# A minibinder on the helical face of a DUF3293 protein

The surface we are looking at belongs to a DUF3293 domain-containing protein from Azospira inquinata. It is mostly helical, with alanines and other nonpolar side chains lying among arginines.

Target sequence: MAEAPSRTNLAAAYAATTYRVWFPEGPLDLRVGRRSPPLAARMGRLGMVGWAVITPCNPGSRPLSPQANQARREALAACLARRGGGAGWRWWPAENRADQGDWPVEPGFLVLFPRAGRRAARALGRLFGQNALVWGWRKGAGQLLWLPSPGGARRAKGEEPGFSGFFLKKPGKLSFLPGGSGAPGLE

Starting minibinder: MTFRERVIELVEESGNSAAEELVKSGDPAAAFLLLYYGGSLDRDRHRKAAEQDEDIREAIEELEED

This is the structural model for those sequences.
């Protein structure tokens, strides 16, 4: 039993996740490693350059109560409203939905930036204790941005910098259970 | 005074039930963010609380940097 999921296992779980965005006209599903022409078109109309999907739920892949996760969603919404309202950001509700398993859906937001927004996205993910988030250019495939763990669990404890990146090509052959001590941002 | 202690004081003064839930669940950082970004409270007091946690202070600076 893995006490903390490796980055390889987390990356595979993130690749096996659907990031559903709820626009007024209907949902749009995004995936790590895939471009989204409908998203690119919307971003083009809005003058946006970068996008991110960010969830505040279950920091470090540690399950929290529904009440705690709901309060964290309120906190993220407040951050977006305060920081993004004057900066020309746009955001919509989104959900991390695991392809398999019974990991709870993790609410969050799609955020669009008039610039790359990578630094702001990382700051938000870091503030909410996330392992990673999905970021992309307007016409680009979603890519994982890995985040340091906050506080005493940061970088040195339960996660090692390892050989990575080279092995993200068969997410359907996952050998871990997404509900473990390190459930990824699948939800 | 520690970050946690300062945040508990701010939460108690706020009466914000979501922030109270976050403190109760052991998450003063999220409670702080909720009050700092969503409240109309004195931002100087909130900044002084953030000074007690370098990770939060750095991330807020990065978030607010243009």
């Amino acid at each position: 039993m893995a006490e903390a999921p490796s980055r390889t296992n987390l990356a595979a779980a993130y690749a096996a996740t659907t990031y559903r965005v709820w626009f007024p006209e209907g949902p749009l599903d995004l995936r790590v490693g895939r471009r989204s022409p409908p998203l690119a078109a919307r971003m083009g109309r809005l003058g946006m350059v970068g996008w991110a999907v960010i969830t505040p739920c279950n920091p470090g892949s540690r399950p929290l109560s529904p009440q705690a996760n709901q309060a964290r969603r309120e906190a993220l919404a407040a951050c977006l409203a305060r920081r993004g309202g004057g900066a020309g950001w746009r955001w919509w509700p989104a959900e991390n939905r695991a392809d398999q398993g019974d990991w709870p859906v993790e609410p969050g937001f799609l955020v669009l930036f008039p610039r790359a927004g990578r630094r702001a996205a990382r700051a938000l993910g870091r503030l909410f204790g996330q392992n990673a988030l999905v970021w992309g250019w307007r016409k680009g495939a979603g890519q994982l941005l890995w985040l340091p763990s906050p506080g005493g669990a940061r970088r040195a404890k339960g996660e090692e910098p390892g050989f990575s990146g080279f092995f993200l090509k068969k997410p359907g052959k996952l050998s871990f259970l997404p509900g473990g001590s390190g459930a990824p941002g699948l939800e | 005074m520690t970050f946690r202690e300062r945040v508990i004081e701010l939460v108690e003064e706020s009466g914000n039930s979501a922030a109270e839930e976050l403190v109760k669940s052991g998450d003063p950082a999220a409670a702080f963010l909720l009050l700092y970004y969503g409240g109309s409270l004195d931002r100087d007091r909130h900044r002084k609380a953030a000074e007690q946690d370098e990770d939060i202070r750095e991330a807020i600076e990065e978030l607010e940097e243009d």

The binder covered this surface with helices 2, 3 and 5. In what follows, residues up to 66 are the binder's, and all higher numbers are the target's. Each variant was built on the best design so far, which we will call the reference. All structures and binding effects are computed estimates that only experiments could confirm.

## 1. I56F+A59L+D66S

Against the target, I56F+A59L+D66S was predicted to perform better than the starting design. On helix 5, Phe56 packed against Leu127, which isoleucine had only grazed, and both Phe56 and Leu59 reached Phe163. Ser66 gave up aspartate's salt bridge to Arg83 and settled against Arg119 and Ala120. Extra nonpolar contact plausibly outweighed that loss, though no substitution was tested alone. This became the reference.

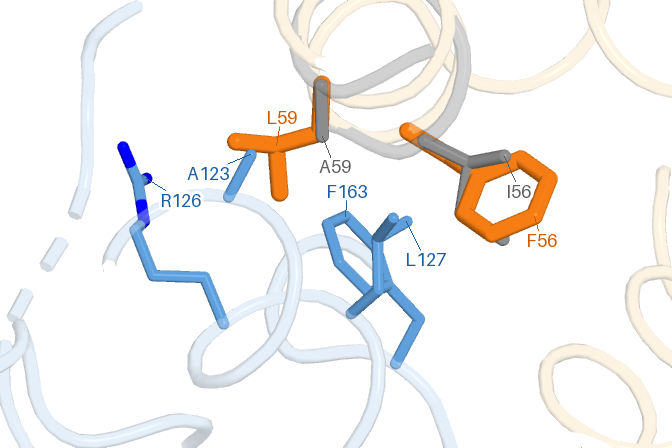
A59L and I56F near Arg126, Leu127 and Phe163, with the old binder laid onto the new pose; old side chains are gray, new ones orange and target residues blue. Dashes in these pictures mark polar contacts in a single prediction; a bond that most other predictions lack is treated as absent in the text.

## 2. S17P+E64D

In terms of predicted binding, S17P+E64D was neither a gain nor a loss. Position 17 had no lasting contact as serine or proline. Position 64 hydrogen-bonded to Arg83 through its backbone, which a shorter side chain could do equally well. The reference stayed.

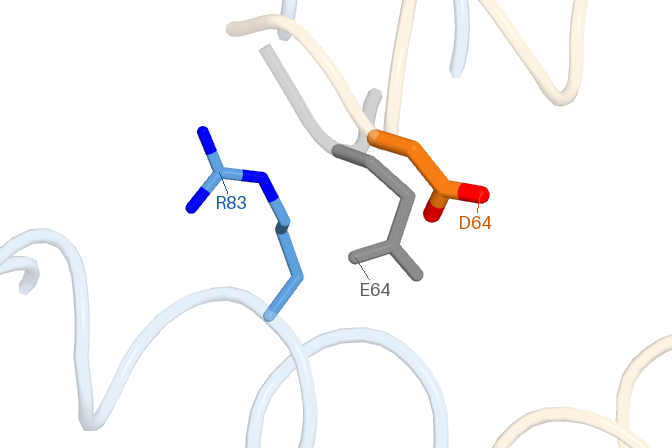
E64D beside the target's Arg83.

## 3. S40L+E65N

The computed consequence of S40L+E65N was weakened binding. Loop position 40 remained off the interface, while Asn65 lost glutamate's faint touch on Arg119. Removing a negative charge near arginines may have cost something, but the contacts explained little. We leave this variant behind.

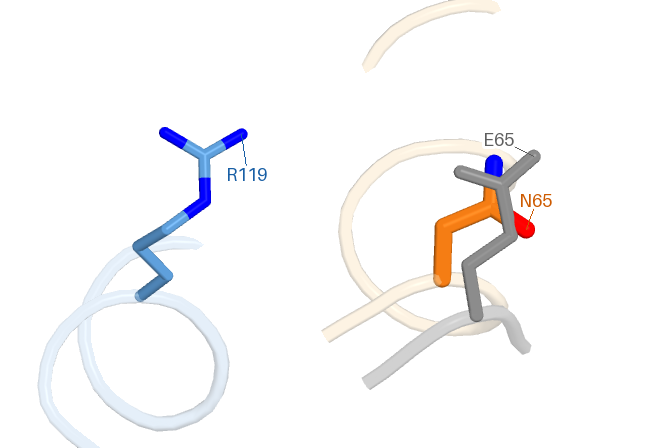
E65N near the target's Arg119.

## 4. G26P+L59M+I60V

G26P+L59M+I60V performed on par with the reference in the predictions. Met59 still lay against Arg126 and Leu127, Val60 only brushed Leu127, and Pro26 made no stable contact. The binder shifted, losing its packing on Phe163 and the Asp27 salt bridge to Arg72, but gaining contacts with Ala71, Arg72 and Ala123. These changes may have balanced out, and the reference stood.

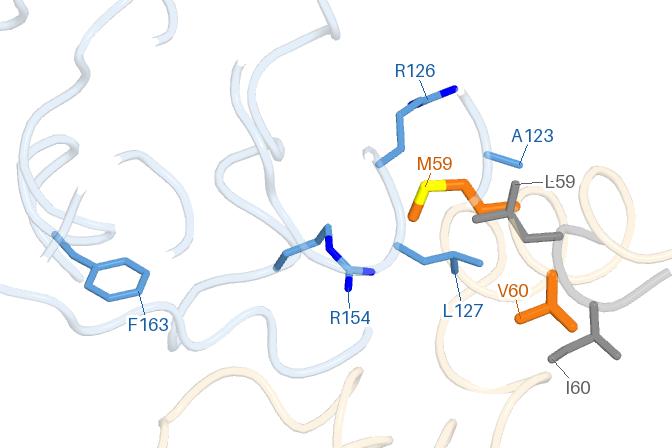
L59M and I60V with Ala123, Arg126, Leu127 and Phe163.

## 5. A29S+D53S+E58P

For predicted binding, A29S+D53S+E58P was a large step backward. Ala29 and Asp53 had both rested on Phe163, and neither serine did. Position 58 had no regular target partner, but a proline inside helix 5 removes a backbone hydrogen-bond donor and could distort the helix. The pose moved, and Ile60 came off Leu127. None of this was kept.

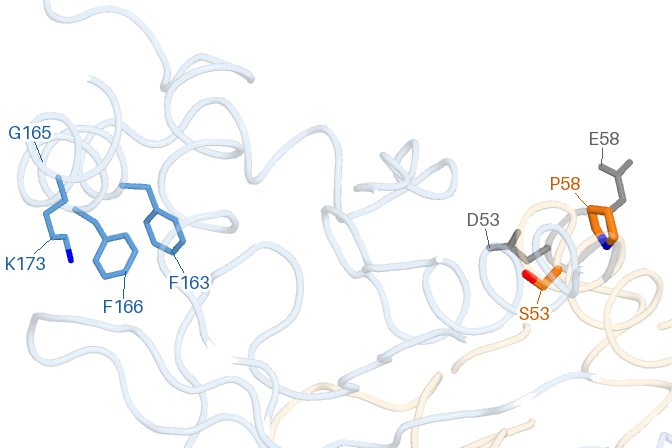
D53S and E58P with Phe163, Gly165, Phe166 and Lys173.

## 6. F3L+D53E+F56P

With F3L+D53E+F56P, modelled binding weakened sharply. In the reference, Phe3 had packed on Phe166, Asp53 on Phe163, and Phe56 on Leu127 and Phe163. The variant could not be placed reliably, so we have no new contacts to read. Trading an aromatic ring for proline in helix 5 is a likely culprit, though not an isolated one. The reference was unchanged.

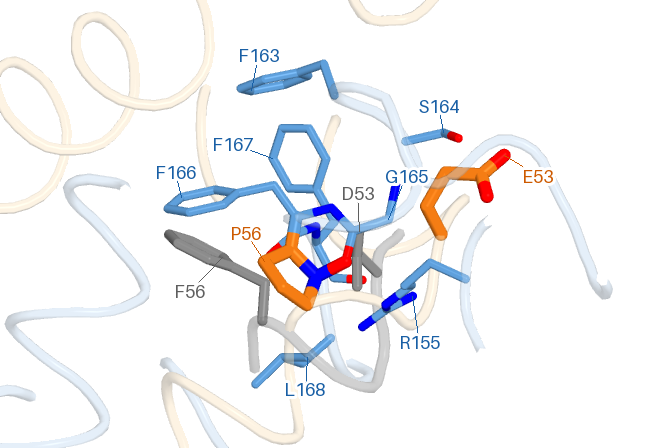
D53E and F56P with Arg155 and the target stretch from Phe163 to Leu168.

## 7. A50L+I60V

Against the target, A50L+I60V was predicted to outperform the reference. Position 50, on helix 4, stayed clear of the target, and the smaller Val60 again drew back from Leu127. As the pose shifted, Leu63 packed on Leu127 and Glu21 on Ala71, while Ala29 and Phe56 left Phe163. The gain may have come from reseating the helices, since neither new side chain added a contact. This variant took over as the reference.

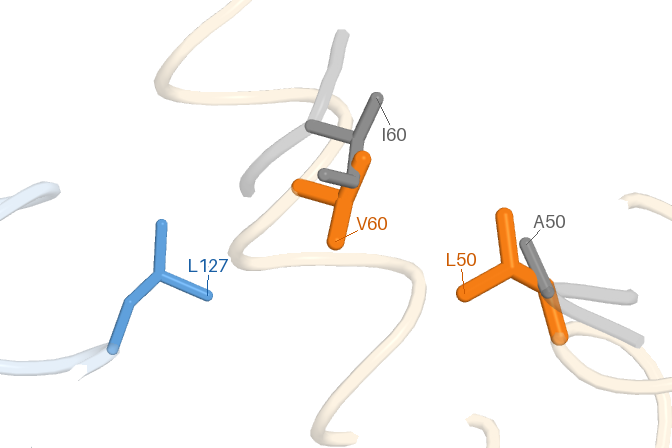
I60V and A50L with the target's Leu127.

## 8. R6I+S17P+E64D

In terms of computed binding, R6I+S17P+E64D was an improvement. Positions 6 and 17 did not engage the target before or after, and Asp64 kept the backbone bond to Arg83. The binder moved, with Leu63 replacing Leu33 against Cys79 and Ser66 letting go of Arg83 and Arg119. Because S17P+E64D had been neutral earlier, we might suspect an indirect effect of Ile6 in helix 1, but the reference had also changed since then. All three substitutions were carried forward.

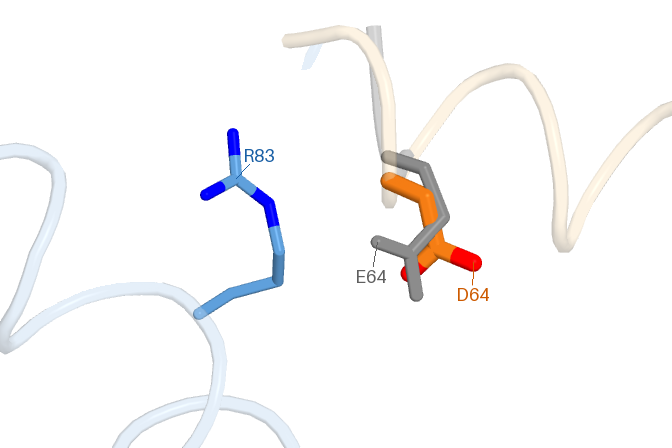
E64D and the target's Arg83.

## 9. A18P+Y36N+Y37K

The predicted consequence of A18P+Y36N+Y37K was weaker binding. Tyr37, on helix 3, had spread across Ala78, Cys79, Arg82 and Arg83, whereas lysine held only Ala78. A flat ring suits such a patch, and a positive charge is a poor neighbour for arginines. Pro18 kept Ala71 and added Glu74, and position 36 skimmed Arg82 either way. Even with a new Asp64 salt bridge to Arg82, the variant was not adopted.

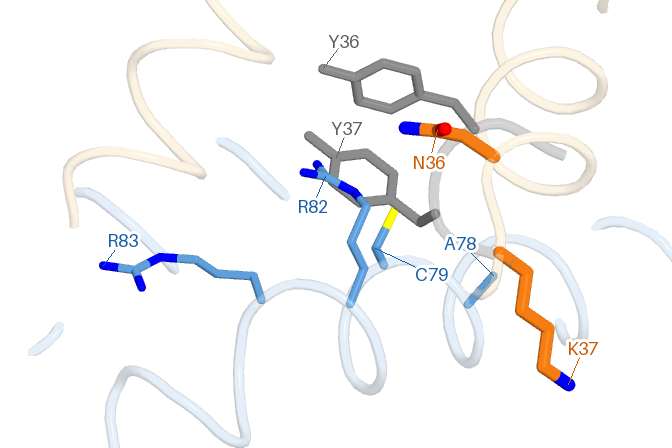
Y37K and Y36N facing Ala78, Cys79, Arg82 and Arg83.

## 10. T2Y+L63K

T2Y+L63K performed far worse than the reference in the model. Leu63 had nestled among Cys79, Arg83, Leu124 and Leu127, with a backbone bond to Arg83. Lys63 held none of these, probably because a charged amine fits badly into a greasy site edged by arginine. Tyr2 only grazed Pro171. The binder shifted, Glu62 lost its salt bridge to Arg119, and the variant was dropped.

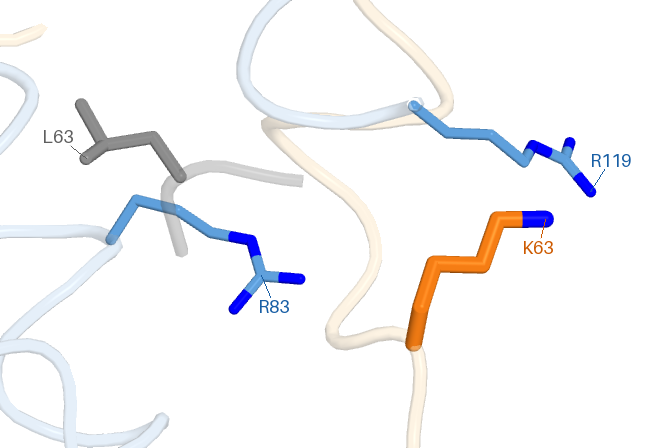
L63K with Arg83 and Arg119, the old binder laid onto the new pose.

## 11. A29E+D53N+L63Y

For expected binding, A29E+D53N+L63Y was neither an advance nor a retreat. Tyr63 kept leucine's partners, reached Trp89 and Ala123, and hydrogen-bonded to the backbone of Cys79. So this site apparently had room for a large uncharged ring. Glu29 and Asn53, at positions previously out of contact, brushed Phe163 and met Ala156 respectively. In the shifted pose, Glu62 switched its salt bridge from Arg119 to Arg126. The added contacts brought no net gain, and the reference remained.

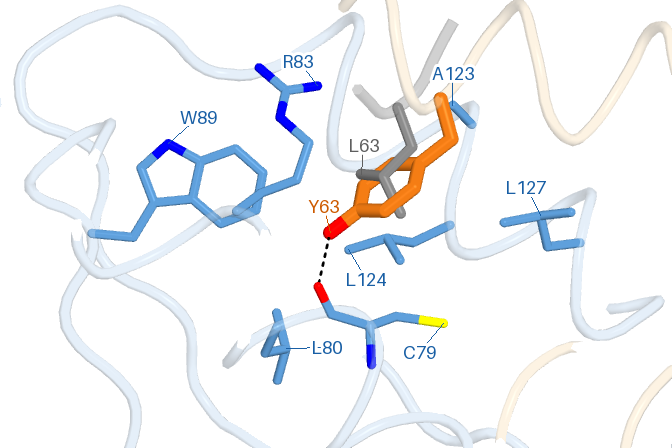
L63Y among Cys79, Arg83, Trp89, Ala123, Leu124 and Leu127.

## 12. L22F+Q52S+L59F

With L22F+Q52S+L59F, predicted binding fell steeply. Leu22 had lain against Ala71 and Arg72, Leu59 against Arg126 and Leu127, and Gln52 had no fixed partner. No trustworthy pose emerged for the variant. Rigid rings may have crowded sites that leucine fitted, although we cannot say which substitution mattered. It was set aside.

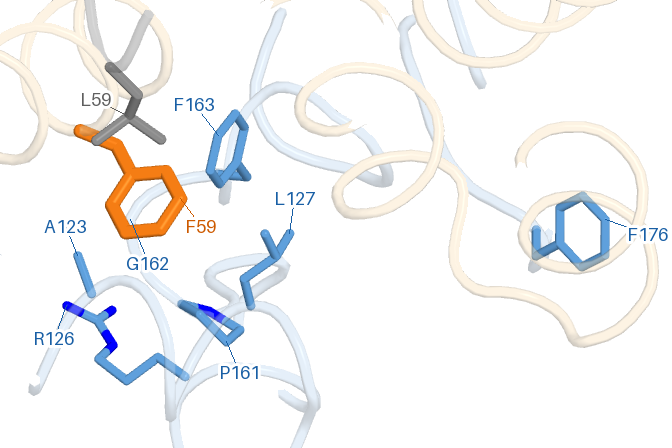
L59F with Ala123, Arg126, Leu127 and Phe163.

## 13. A29E+L34A

Against the target, A29E+L34A was predicted to match the reference. Position 29 stayed out of contact. Shortening Leu34 preserved its packing on Ala75 but gave up Glu74, which Ala18 picked up as the binder moved. A large side chain therefore seemed dispensable at position 34. The reference held.

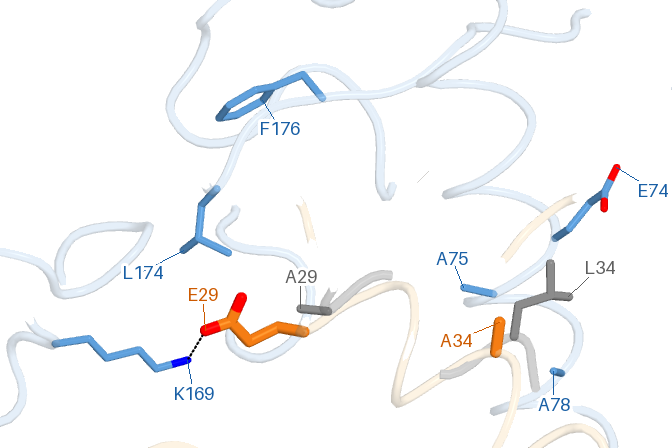
L34A and A29E with Glu74, Ala75, Ala78 and Lys169.

## 14. L33T+L34I+E62K

In terms of modelled binding, L33T+L34I+E62K was a major setback. Leu33 had reached Leu127 and Phe128, but the shorter, polar threonine met only Ala75. Ile34 kept leucine's contacts. Lys62 lost the salt bridge to Arg119 and put a positive charge near Arg126, while Leu63 slipped off Cys79, Arg83 and Leu127. Lost packing and charge repulsion could both have contributed. Nothing was carried forward.

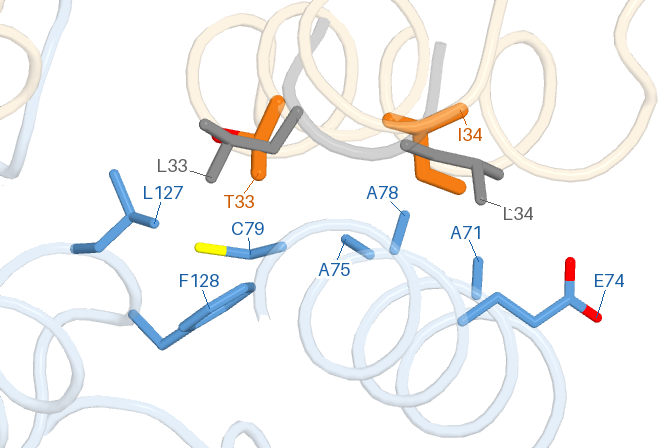
L33T and L34I with Glu74, Ala75, Cys79, Leu127 and Phe128.

## 15. A29E+L33F

The computed consequence of A29E+L33F was much weaker binding. Phe33 touched more of the target than leucine had, adding Ala75 and Cys79 to Leu127 and Phe128. Yet the pose shifted, pulling Glu62 off Ala123 and Leu63 off its packing with Arg83. Glu29 made no lasting contact and had appeared in two neutral variants, so the ring probably overfilled its site. The reference stayed in place.

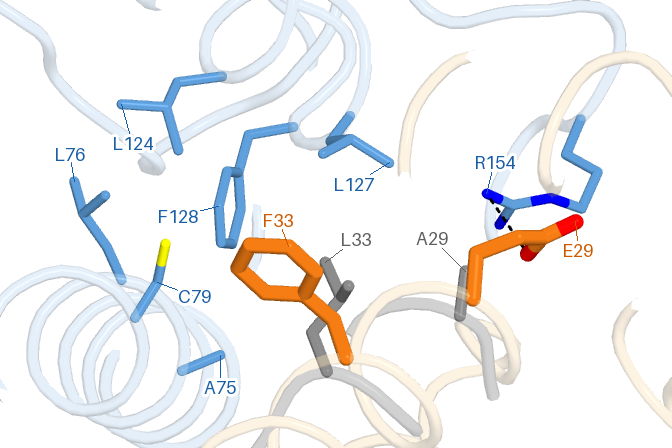
L33F and A29E with Ala75, Cys79, Leu124, Leu127 and Phe128.

## 16. G39V+F56Q+L59K

G39V+F56Q+L59K was predicted to perform far below the reference. Phe56 and Leu59 had covered Leu127, with Leu59 also against Arg126, and loop residue Gly39 had just skimmed Arg82. The variant yielded no dependable pose. Polar replacements would be expected to cover Leu127 poorly, lysine could repel Arg126, and valine might have strained the loop. It was discarded.

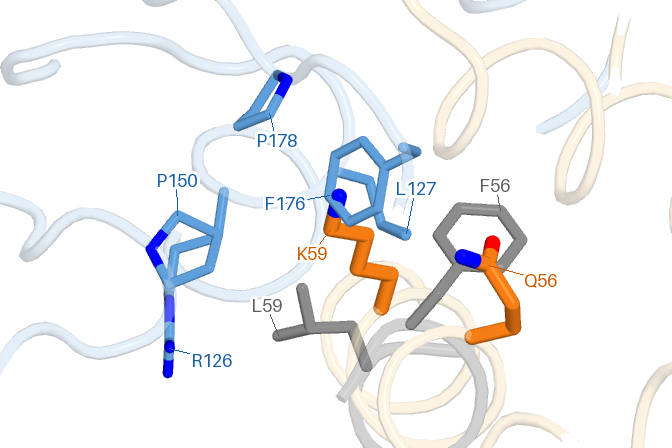
L59K and F56Q near Arg126 and Leu127, the variant laid onto the earlier design's pose.

## 17. A29S+E62S

For predicted binding, A29S+E62S made no appreciable difference. Position 29 was off the interface with either residue. Ser62 lost the salt bridge to Arg119 and kept only a light touch on Arg119 and Ala123, suggesting that this charge pair contributed little. The reference was retained.

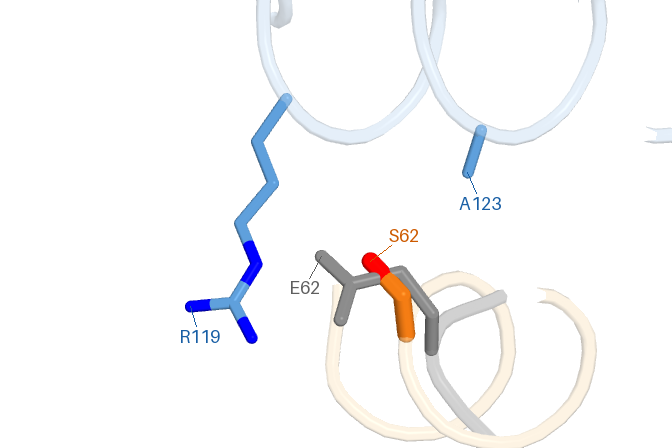
E62S beside Arg119 and Ala123.

## What the target asked for

The best design was variant 8, carrying R6I+S17P+A50L+I56F+A59L+I60V+E64D+D66S. It was predicted to bind far better than the start, with a confidently modelled interface.

Final sequence: MTFREIVIELVEESGNPAAEELVKSGDPAAAFLLLYYGGSLDRDRHRKALEQDEDFRELVEELDES

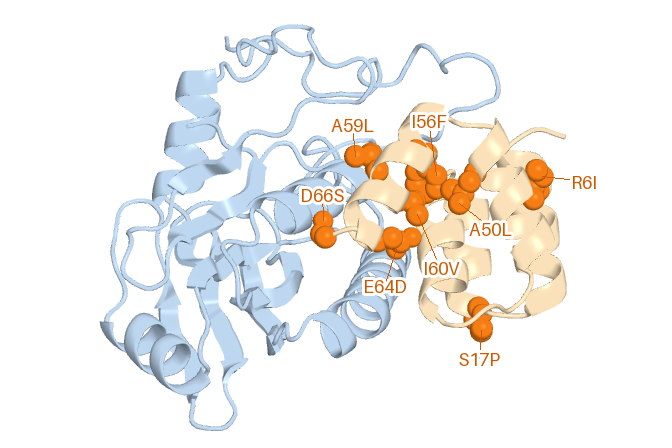
The final complex, with the target pale blue, the binder pale orange and side chains that differ from the start as orange spheres.

What should we take away, given that substitutions always came in groups? The predictions favored nonpolar cover over the target's Cys79, Leu124, Leu127 and Phe128. Position 33 did best with leucine, and variants with threonine or phenylalanine there fell far behind. Phenylalanine suited position 56, leucine or methionine 59, and leucine or tyrosine 63. Tyr37 lay across the neighbouring Arg82 and Arg83, and the backbone at 63 and 64 hydrogen-bonded to Arg83.

Leu22 and Asp27 met Arg72 at the other end of the interface, through packing and a salt bridge. Position 34 tolerated alanine and position 62 serine, so neither bulk at the first nor charge at the second appeared essential.

Above all, the predictions favored keeping lysine away from positions 37, 59, 62 and 63, which faced the target's arginines. They also argued against proline at 56 or 58 and, more tentatively, phenylalanine at 22 or 59. On this surface, they favored a close nonpolar fit over simply adding contacts.